Mutations in a minibinder designed against a YegS/DAGK C-terminal domain-containing protein

The target was a YegS/DAGK C-terminal domain-containing protein from Actinomycetes bacterium.

Target sequence: MTIRKGHEWGSLVVAAAAMATVSSNAELRAMVEAARKNGSDIATVGLLGGDLMRTLGGSAQVSRFTSGEPVPHLPIDVVHVVADGSREGWFAAHLVARHTWWRGQLVAAMNAQFINMWDVAPRCHPNDGLVDLVTANATMNLQQRWMARSRLRLGTHVPHPLITTRQVAGVSLDLPSNTPLWLDGQRWGSARHVQITVEPDAFVAVV

Starting binder sequence: MLSISTLNPYMTEVLIDRFEAHDEQSERDGRFPTDAERRAIVAAVGRRWRAADGPTSGDKEAQLREVGELYPALVRELFD

Here is the predicted structure of the unmutated complex.
């Protein structure tokens, strides 16, 4: 159930003995894509690493899944991506479209708060049916990007006249040139057009 | 706060090339580049500019030195 004001998010339940676990953005994305490709449900999964785990306040300490103590079970959205009208992919944490970090337009679609140590989307929530779309204008120069990076550790890079943020349930993006894409930190080809659609309540994360 | 209008285009391209090369190597190594590594690149470029005080005709270090002489406040800020 998509999170709403005044409603509790998830439940405290003892982790199932056979619960799958993942330790990285890439491992989680592989699990999500395998399920979507096969038309099967995405299994409940314990998070032991990655940007979504950090967003949810988890840790790498596996012992809490095996202790018999109740742990949070949280419904999580995933995000569907269609590149150039045909190539499909999914991400759980973030999409980045850019040629380089240092010039040109940069677009990040955030379902998790962080990209590694950067607090890119401080108000992101992975179960509100929305992603935070963060765009750096192509005209941002080296000094502006350097300063934005120094502020990203604290999430104070916004407001900025050349950085826009908005929350969307879906969006079509026209990208300059054939822009490289990264899904959950993994290079995922390039595209001129990208359709992004949030799929609410797609799986349960355990943290 | 430093003025972004004082960084000349040549120095901008050199720094971007170095940052992009480092980002590409980090990606090949399967890791996310750190701010400390990037600050080290700025420091290394600054050391080369200072070390090229005398003329070095026809190379990038001589050109970097010339740029550093034209924009010394920006060079100090970025590389010291």
């Amino acid at each position: 159930m998509t999170i709403r004001k005044g409603h509790e998010w998830g439940s405290l339940v003892v982790a199932a003995a056979a619960m799958a676990t993942v330790s990285s953005n890439a491992e989680l994305r592989a699990m999500v894509e395998a399920a979507r490709k096969n038309g099967s449900d995405i299994a409940t999964v314990g998070l032991l690493g990655g940007d979504l785990m950090r967003t949810l306040g988890g840790s790498a300490q596996v012992s809490r899944f095996t202790s018999g103590e109740p742990v949070p079970h949280l419904p999580i959205d995933v995000v569907h991506v269609v590149a150039d009208g045909s190539r499909e992919g999914w991400f759980a944490a973030h999409l980045v479209a850019r040629h380089t970090w240092w010039r040109g337009q940069l677009v990040a679609a955030m379902n998790a708060q962080f990209i590694n140590m950067w607090d890119v989307a401080p108000r992101c929530h992975p179960n509100d049916g929305l992603v935070d779309l963060v765009t750096a204008n192509a005209t941002m120069n080296l000094q502006q990007r350097w300063m934005a990076r120094s502020r990203l550790r604290l999430g104070t890079h916004v407001p900025h006249p050349l950085i826009t943020t908005r929350q969307v349930a879906g969006v079509s993006l026209d990208l300059p040139s054939n822009t490289p894409l990264w899904l959950d930190g993994q290079r995922w080809g390039s595209a001129r057009h990208v359709q992004i659609t949030v799929e609410p309540d797609a799986f349960v994360a355990v943290v | 706060m430093l003025s972004i209008s004082t960084l000349n285009p040549y120095m901008t391209e050199v720094l971007i090339d170095r940052f992009e090369a480092h980002d590409e190597q980090s990606e090949r190594d399967g890791r996310f580049p750190t701010d400390a590594e990037r600050r080290a690149i700025v420091a290394a470029v600054g050391r080369r500019w200072r070390a090229a005080d005398g003329p070095t005709s026809g190379d990038k270090e001589a050109q970097l030195r010339e740029v550093g002489e034209l924009y010394p406040a920006l060079v100090r800020e970025l590389f010291d």

All structures and binding outcomes described here were computed, and none was measured experimentally.

In the first round, the binder carrying D23N was predicted to underperform the starting design in binding the target. D23, in the binder's first helix, had formed a hydrogen bond with target W102, whereas the variant could not be placed reliably on the target. Asparagine is close to aspartate in size but neutral, suggesting that the charged carboxylate mattered. The starting design remained the running best.

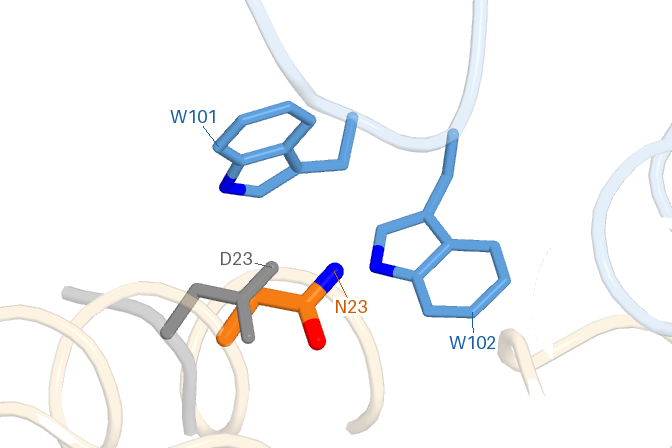
D23N near target W101 and W102, with the variant laid onto the earlier design's pose, the old side chain in gray, the new one in orange and target residues in blue. The close-ups each come from a single predicted structure, whose polar contacts are dashed; the discussion ignores those that don't recur across predictions.

Carrying E27N, the binder formed a weaker predicted interaction with the target than the running best did. E27, further along the first helix, had lain against target W182 and hydrogen-bonded to it. The variant's binding position was uncertain, so its contacts could not be compared. The shorter, neutral asparagine may have lacked the reach or charge needed there, and E27 was retained.

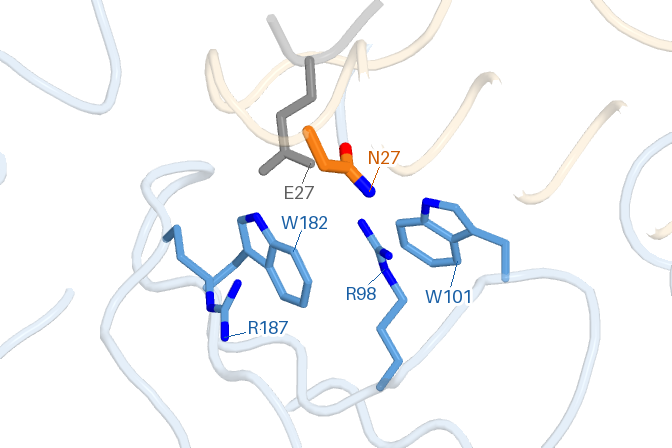
E27N with target R98, W101, W182 and R187.

In the T12E variant, the binder's modelled hold on the target was essentially unchanged. Threonine and glutamate at this first-helix position both touched target L142, the glutamate presumably through the nonpolar part of its side chain. Elsewhere, binder Y71 gained contact with target L142 and Q143, including a hydrogen bond to the Q143 backbone. These additions brought no net benefit, and the mutation was not kept.

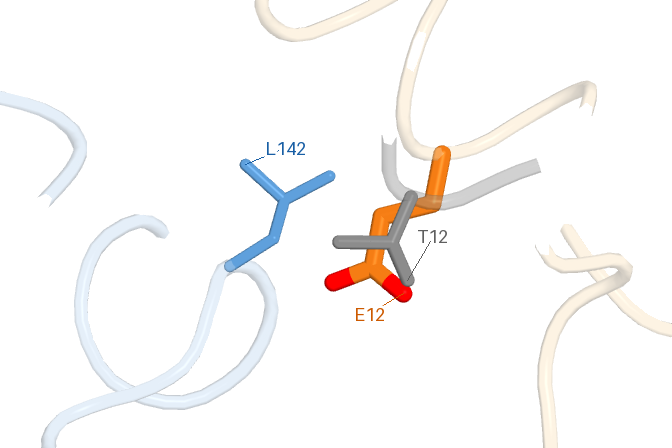
T12E beside target L142.

With R18L, the binder was predicted to outperform the running best by a wide margin. Neither residue at this first-helix position made lasting contact with the target, but the binder settled into a different pose. Binder D23 came against target W101, E27 formed a salt bridge with target R98, and L74 met target W146. Meanwhile, binder F32, R38 and V42 lost contact with target W118, W102 and W146, respectively. The effect appeared to be indirect: leucine may have altered how the binder's helices fitted together, or removed a positive charge unfavorable near an arginine-rich site. This variant became the running best.

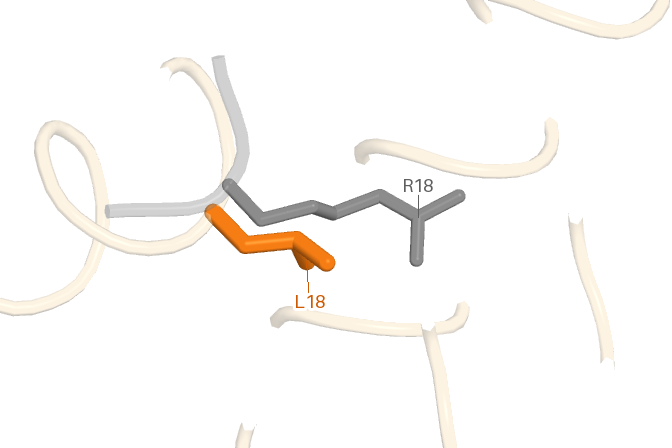
R18L, with no target residue close enough to be drawn.

Carrying I4M, the binder formed a far weaker predicted interaction than the running best. I4, in the binder's N-terminal loop, had nestled against target L142, Q143 and W146, while methionine only grazed L142 and Q143. The pose changed as well. New contacts, including a salt bridge from binder D23 to target R98, came at the expense of others, including the binder E13 salt bridge to target R103 and the binder E20 hydrogen bond to target T100. Compact, branched isoleucine probably anchored this end better than flexible methionine, and it stayed.

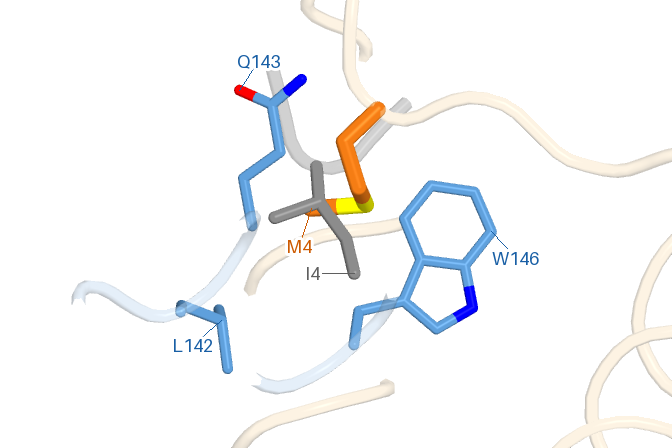
I4M with target L142, Q143 and W146.

In the L74V variant, the binder's computed hold on the target was weaker. Valine at this third-helix position still touched target W146, as leucine had. However, binder D23 lost contact with target W101, E27 lost its salt bridge to target R98, and I16 moved from target R103 to W102, although binder F32 regained target W118. The shorter side chain, which is also less suited to a helix, may have changed how the binder rested on the tryptophan. L74 was retained.

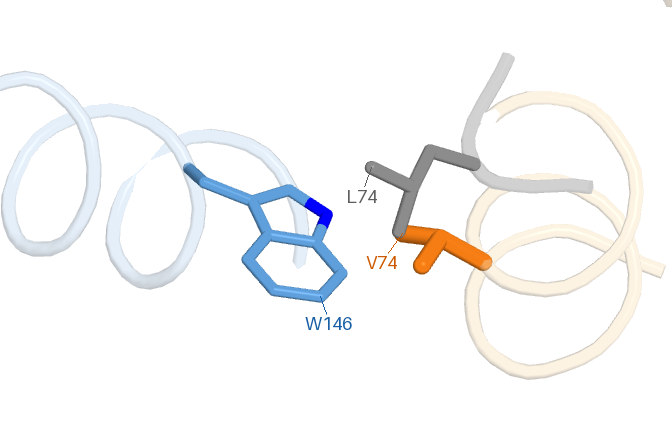
L74V beside target W146.

The binder bearing D23E was predicted to underperform the running best. Glutamate preserved the hydrogen bond to target W102, traded contact with target W101 for packing against W102, and added a salt bridge to target R149. The contacts alone did not explain the decline. Because the charge was unchanged, the extra length and flexibility of glutamate were the likely cost, and aspartate was kept.

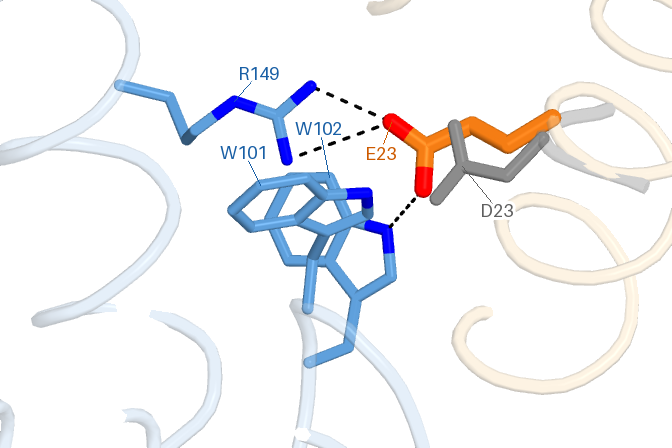
D23E with target W101, W102 and R149.

Carrying F19L, the binder formed a predicted interaction that roughly matched that of the running best. In the first helix, F19 had spanned target W102, L142 and W146, whereas the smaller leucine reached only W102. The lost hydrophobic contacts had surprisingly little effect, suggesting that an aromatic ring was not essential here. With nothing gained, F19 remained.

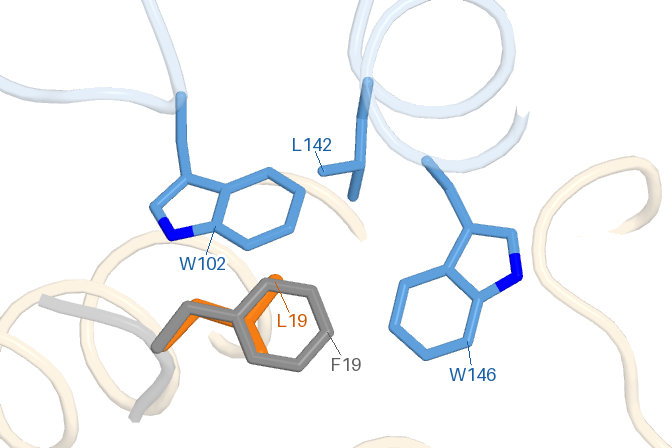
F19L with target W102, L142 and W146.

In the F79R variant, the binder's predicted hold on the target was stronger. F79, in the binder's C-terminal loop, had rested against target W118 and R149, while arginine formed no persistent contact. Binder I16 gained contact with target W102, and binder L78 lost a backbone hydrogen bond to target R153. These changes did not readily account for the improvement, although a polar residue may have let the tail sit more comfortably in solvent. F79R joined R18L in the running best.

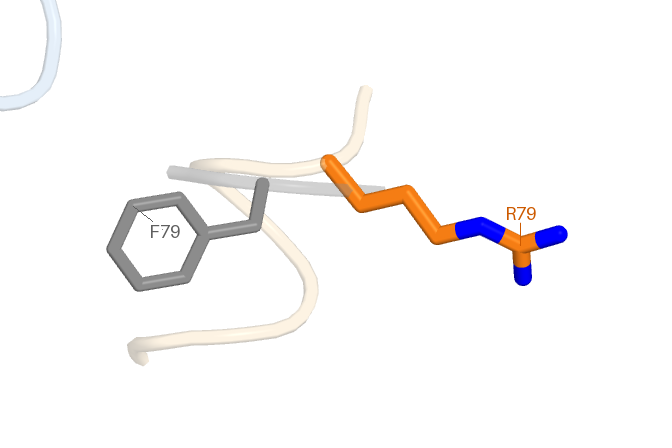
F79R, with the old binder laid onto the new pose and no target residue close enough to be drawn.

With F19M, the binder was predicted to bind less well than the running best. Methionine kept the contact with target W102 and gave up those with L142 and W146. Leucine had done the same without penalty, so the missing contacts could not be the whole explanation. Methionine's greater flexibility may have mattered, as may the presence of F79R in this round. F19 was again retained.

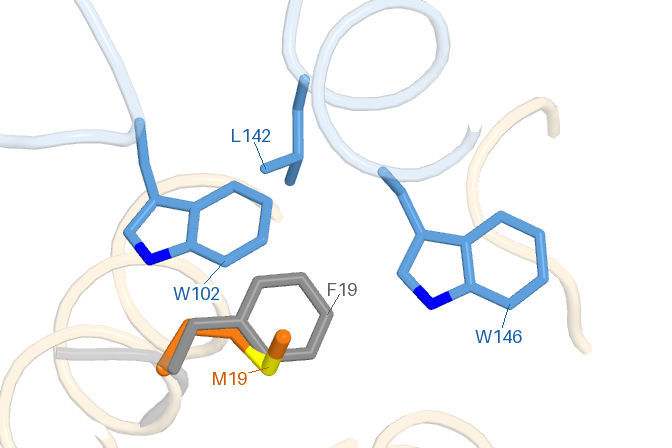
F19M with target W102, L142 and W146.

Carrying L78Q, the binder formed a modelled interaction comparable to that of the running best. L78, at the end of the third helix, had lain against target R149 and S150. Glutamine kept S150, left R149, and both touched target W146 and hydrogen-bonded to its backbone. The new polar interaction may have offset the loss of leucine's nonpolar packing. The mutation was not carried forward.

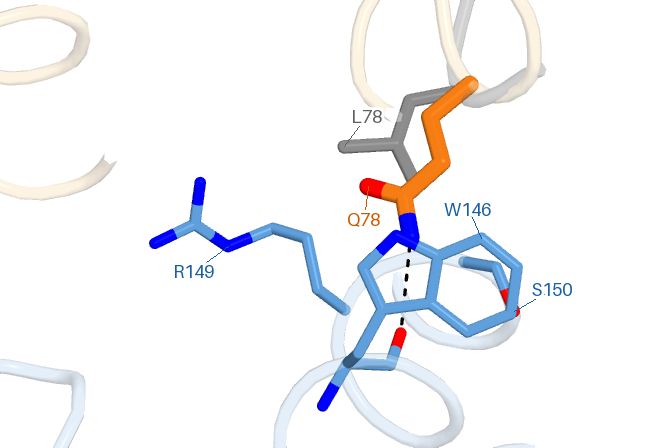
L78Q with target W146, R149 and S150.

In the D23I variant, the binder's predicted hold on the target was far weaker. In the running best, D23 now combined its hydrogen bond to target W102 with a salt bridge to target R149. With isoleucine, no dependable binding arrangement emerged. A hydrocarbon side chain can form neither interaction, so this spot appeared to need a polar partner despite the tryptophans around it. D23 stayed in place.

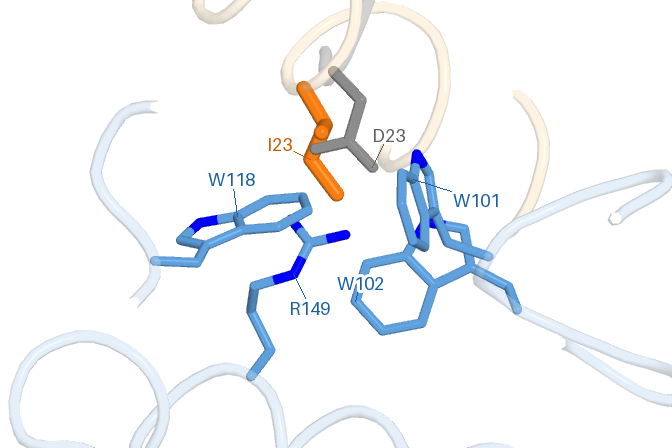
D23I with target W101, W102, W118 and R149, the variant laid onto the earlier design's pose.

The binder combining D23S, L74V and E77Y was predicted to fall far short of the running best. Serine preserved the hydrogen bond to target W102 but not the salt bridge to R149. In the third helix, V74 and Y77 both touched target W146, as their predecessors had. Binder E27 gained a hydrogen bond to target W101, and binder I16 lost contact with target W102. The loss of charge at position 23 and the previously unfavorable L74V were plausible contributors, but their effects could not be separated from that of E77Y. None was kept.

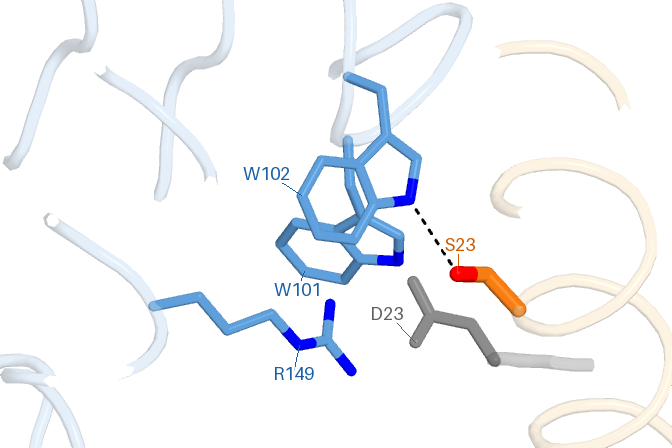
D23S with target W101, W102 and R149.

Carrying F32P, E77A and D80E, the binder formed a stronger predicted interaction than the running best. Loop position 32 stayed clear of the target before and after, and A77 touched target W146 as glutamate had. At the C-terminus, D80 had made no lasting contact, whereas the longer E80 lay against target R149 and formed a salt bridge with it. Backbone hydrogen bonds also appeared from binder L74 to target W146 and from binder R79 to target R153, although the latter brought like charges close together. The tail seemed better anchored, but this round could not credit any single mutation. All three entered the running best.

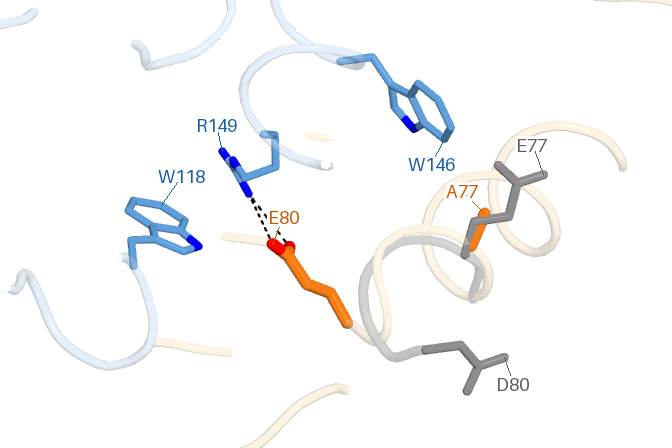
D80E and E77A with target W118, W146 and R149, the old binder laid onto the new pose.

When D23N was introduced into this new running best, the binder's computed hold on the target was far weaker. Asparagine touched target W101 but made neither the hydrogen bond to W102 nor the salt bridge to R149. The losses extended to the binder's C-terminal region, where L74 and R79 gave up their backbone hydrogen bonds and A77 left target W146. Together with the earlier substitutions, this suggested that both the charge and the short reach of aspartate helped seat the binder. The mutation was rejected.

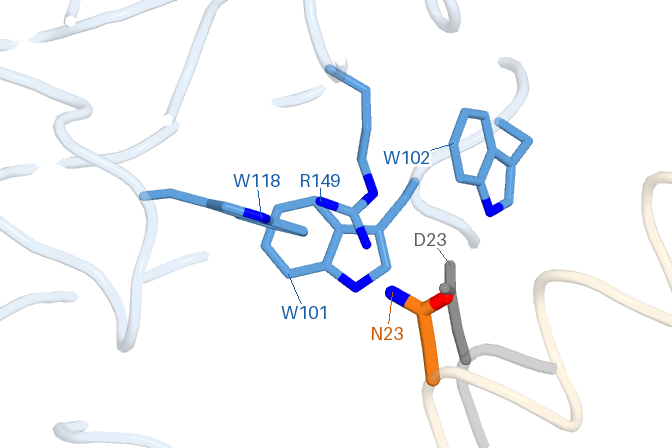
D23N with target W101, W102, W118 and R149.

With E80Y, the binder was predicted to underperform the running best. The terminal glutamate had paired with target R149, while tyrosine found no stable contact. Binder R79 also lost its backbone hydrogen bond to target R153, although binder D23 gained contact with target W101. An acidic side chain long enough to reach R149 probably helped tether the tail, and E80 was retained.

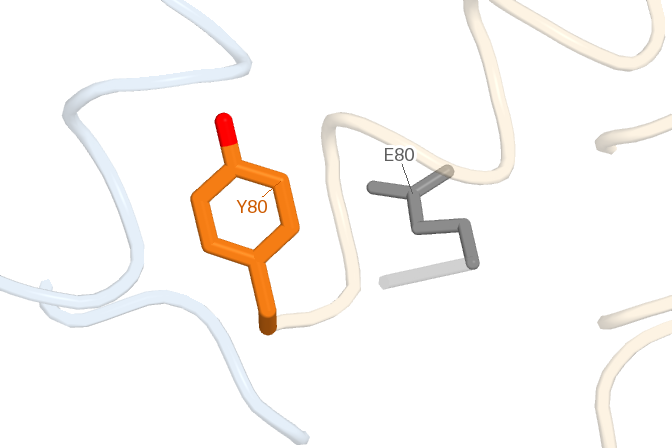
E80Y, with the old binder laid onto the new pose and no target residue close enough to be drawn.

Carrying the reversion A77E, the binder formed a predicted interaction about equal to that of the running best. Glutamate touched target W146 as alanine had, while the contact of binder I16 with target W102 and the backbone hydrogen bond of binder L74 with W146 disappeared. Alanine therefore seemed dispensable, pointing to D80E, F32P or both as the source of the earlier gain. The running best kept A77.

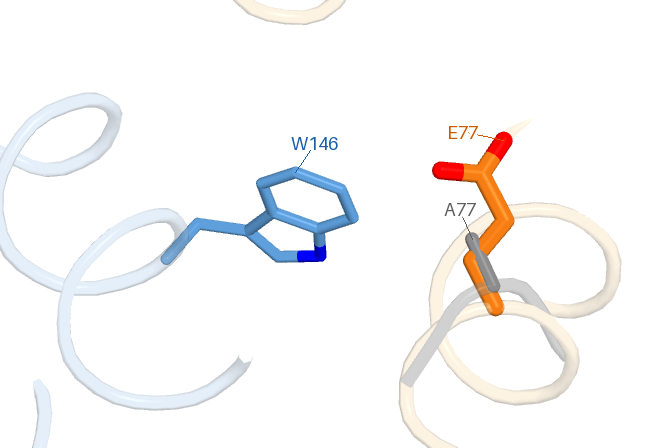
A77E beside target W146.

The best design overall carried R18L, F32P, E77A, F79R and D80E. It was predicted to bind far better than the starting design, and its interface was modelled with confidence.

Final binder sequence: MLSISTLNPYMTEVLIDLFEAHDEQSERDGRPPTDAERRAIVAAVGRRWRAADGPTSGDKEAQLREVGELYPALVRALRE

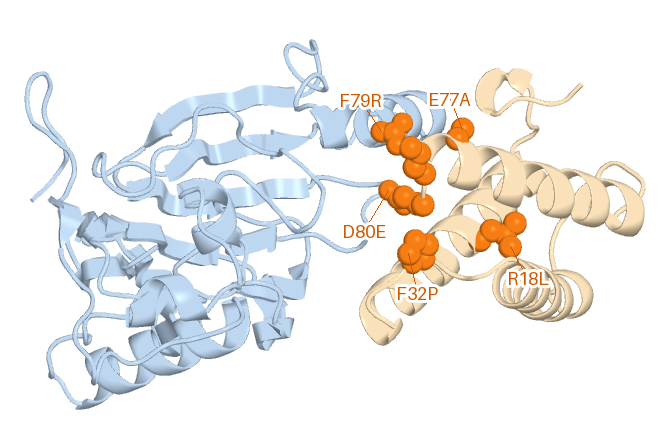
The whole final complex, with the target in pale blue, the binder in pale orange and the side chains that differ from the start as orange spheres.

Overall, the predictions favored a binder that covered target W102, L142 and W146 with hydrophobic side chains and met the surrounding arginines with acidic ones. Binder I4, L15, I16, F19 and L74 formed the nonpolar surface. Isoleucine was preferred to methionine at position 4 and leucine to valine at 74, while position 19 accepted phenylalanine or leucine but fared worse with methionine. Positions 12, 77 and 78 tolerated the polar alternatives tested singly.

Among the polar contacts, the predictions most consistently favored aspartate at binder position 23, between target W102 and R149. Glutamate was preferred to asparagine at 27 and to tyrosine at 80, and in the final design these glutamates paired with target R98 and R149, respectively. Binder E13 with target R103 and binder E20 with target T100 completed the polar network, though neither was varied. The models also favored leucine at 18 and arginine at 79, apparently through indirect effects. The changes to avoid were lengthening or neutralizing D23, removing the charge of E27 or E80, and replacing the well-fitted I4, F19 or L74 with more flexible methionine or, at 74, shorter valine.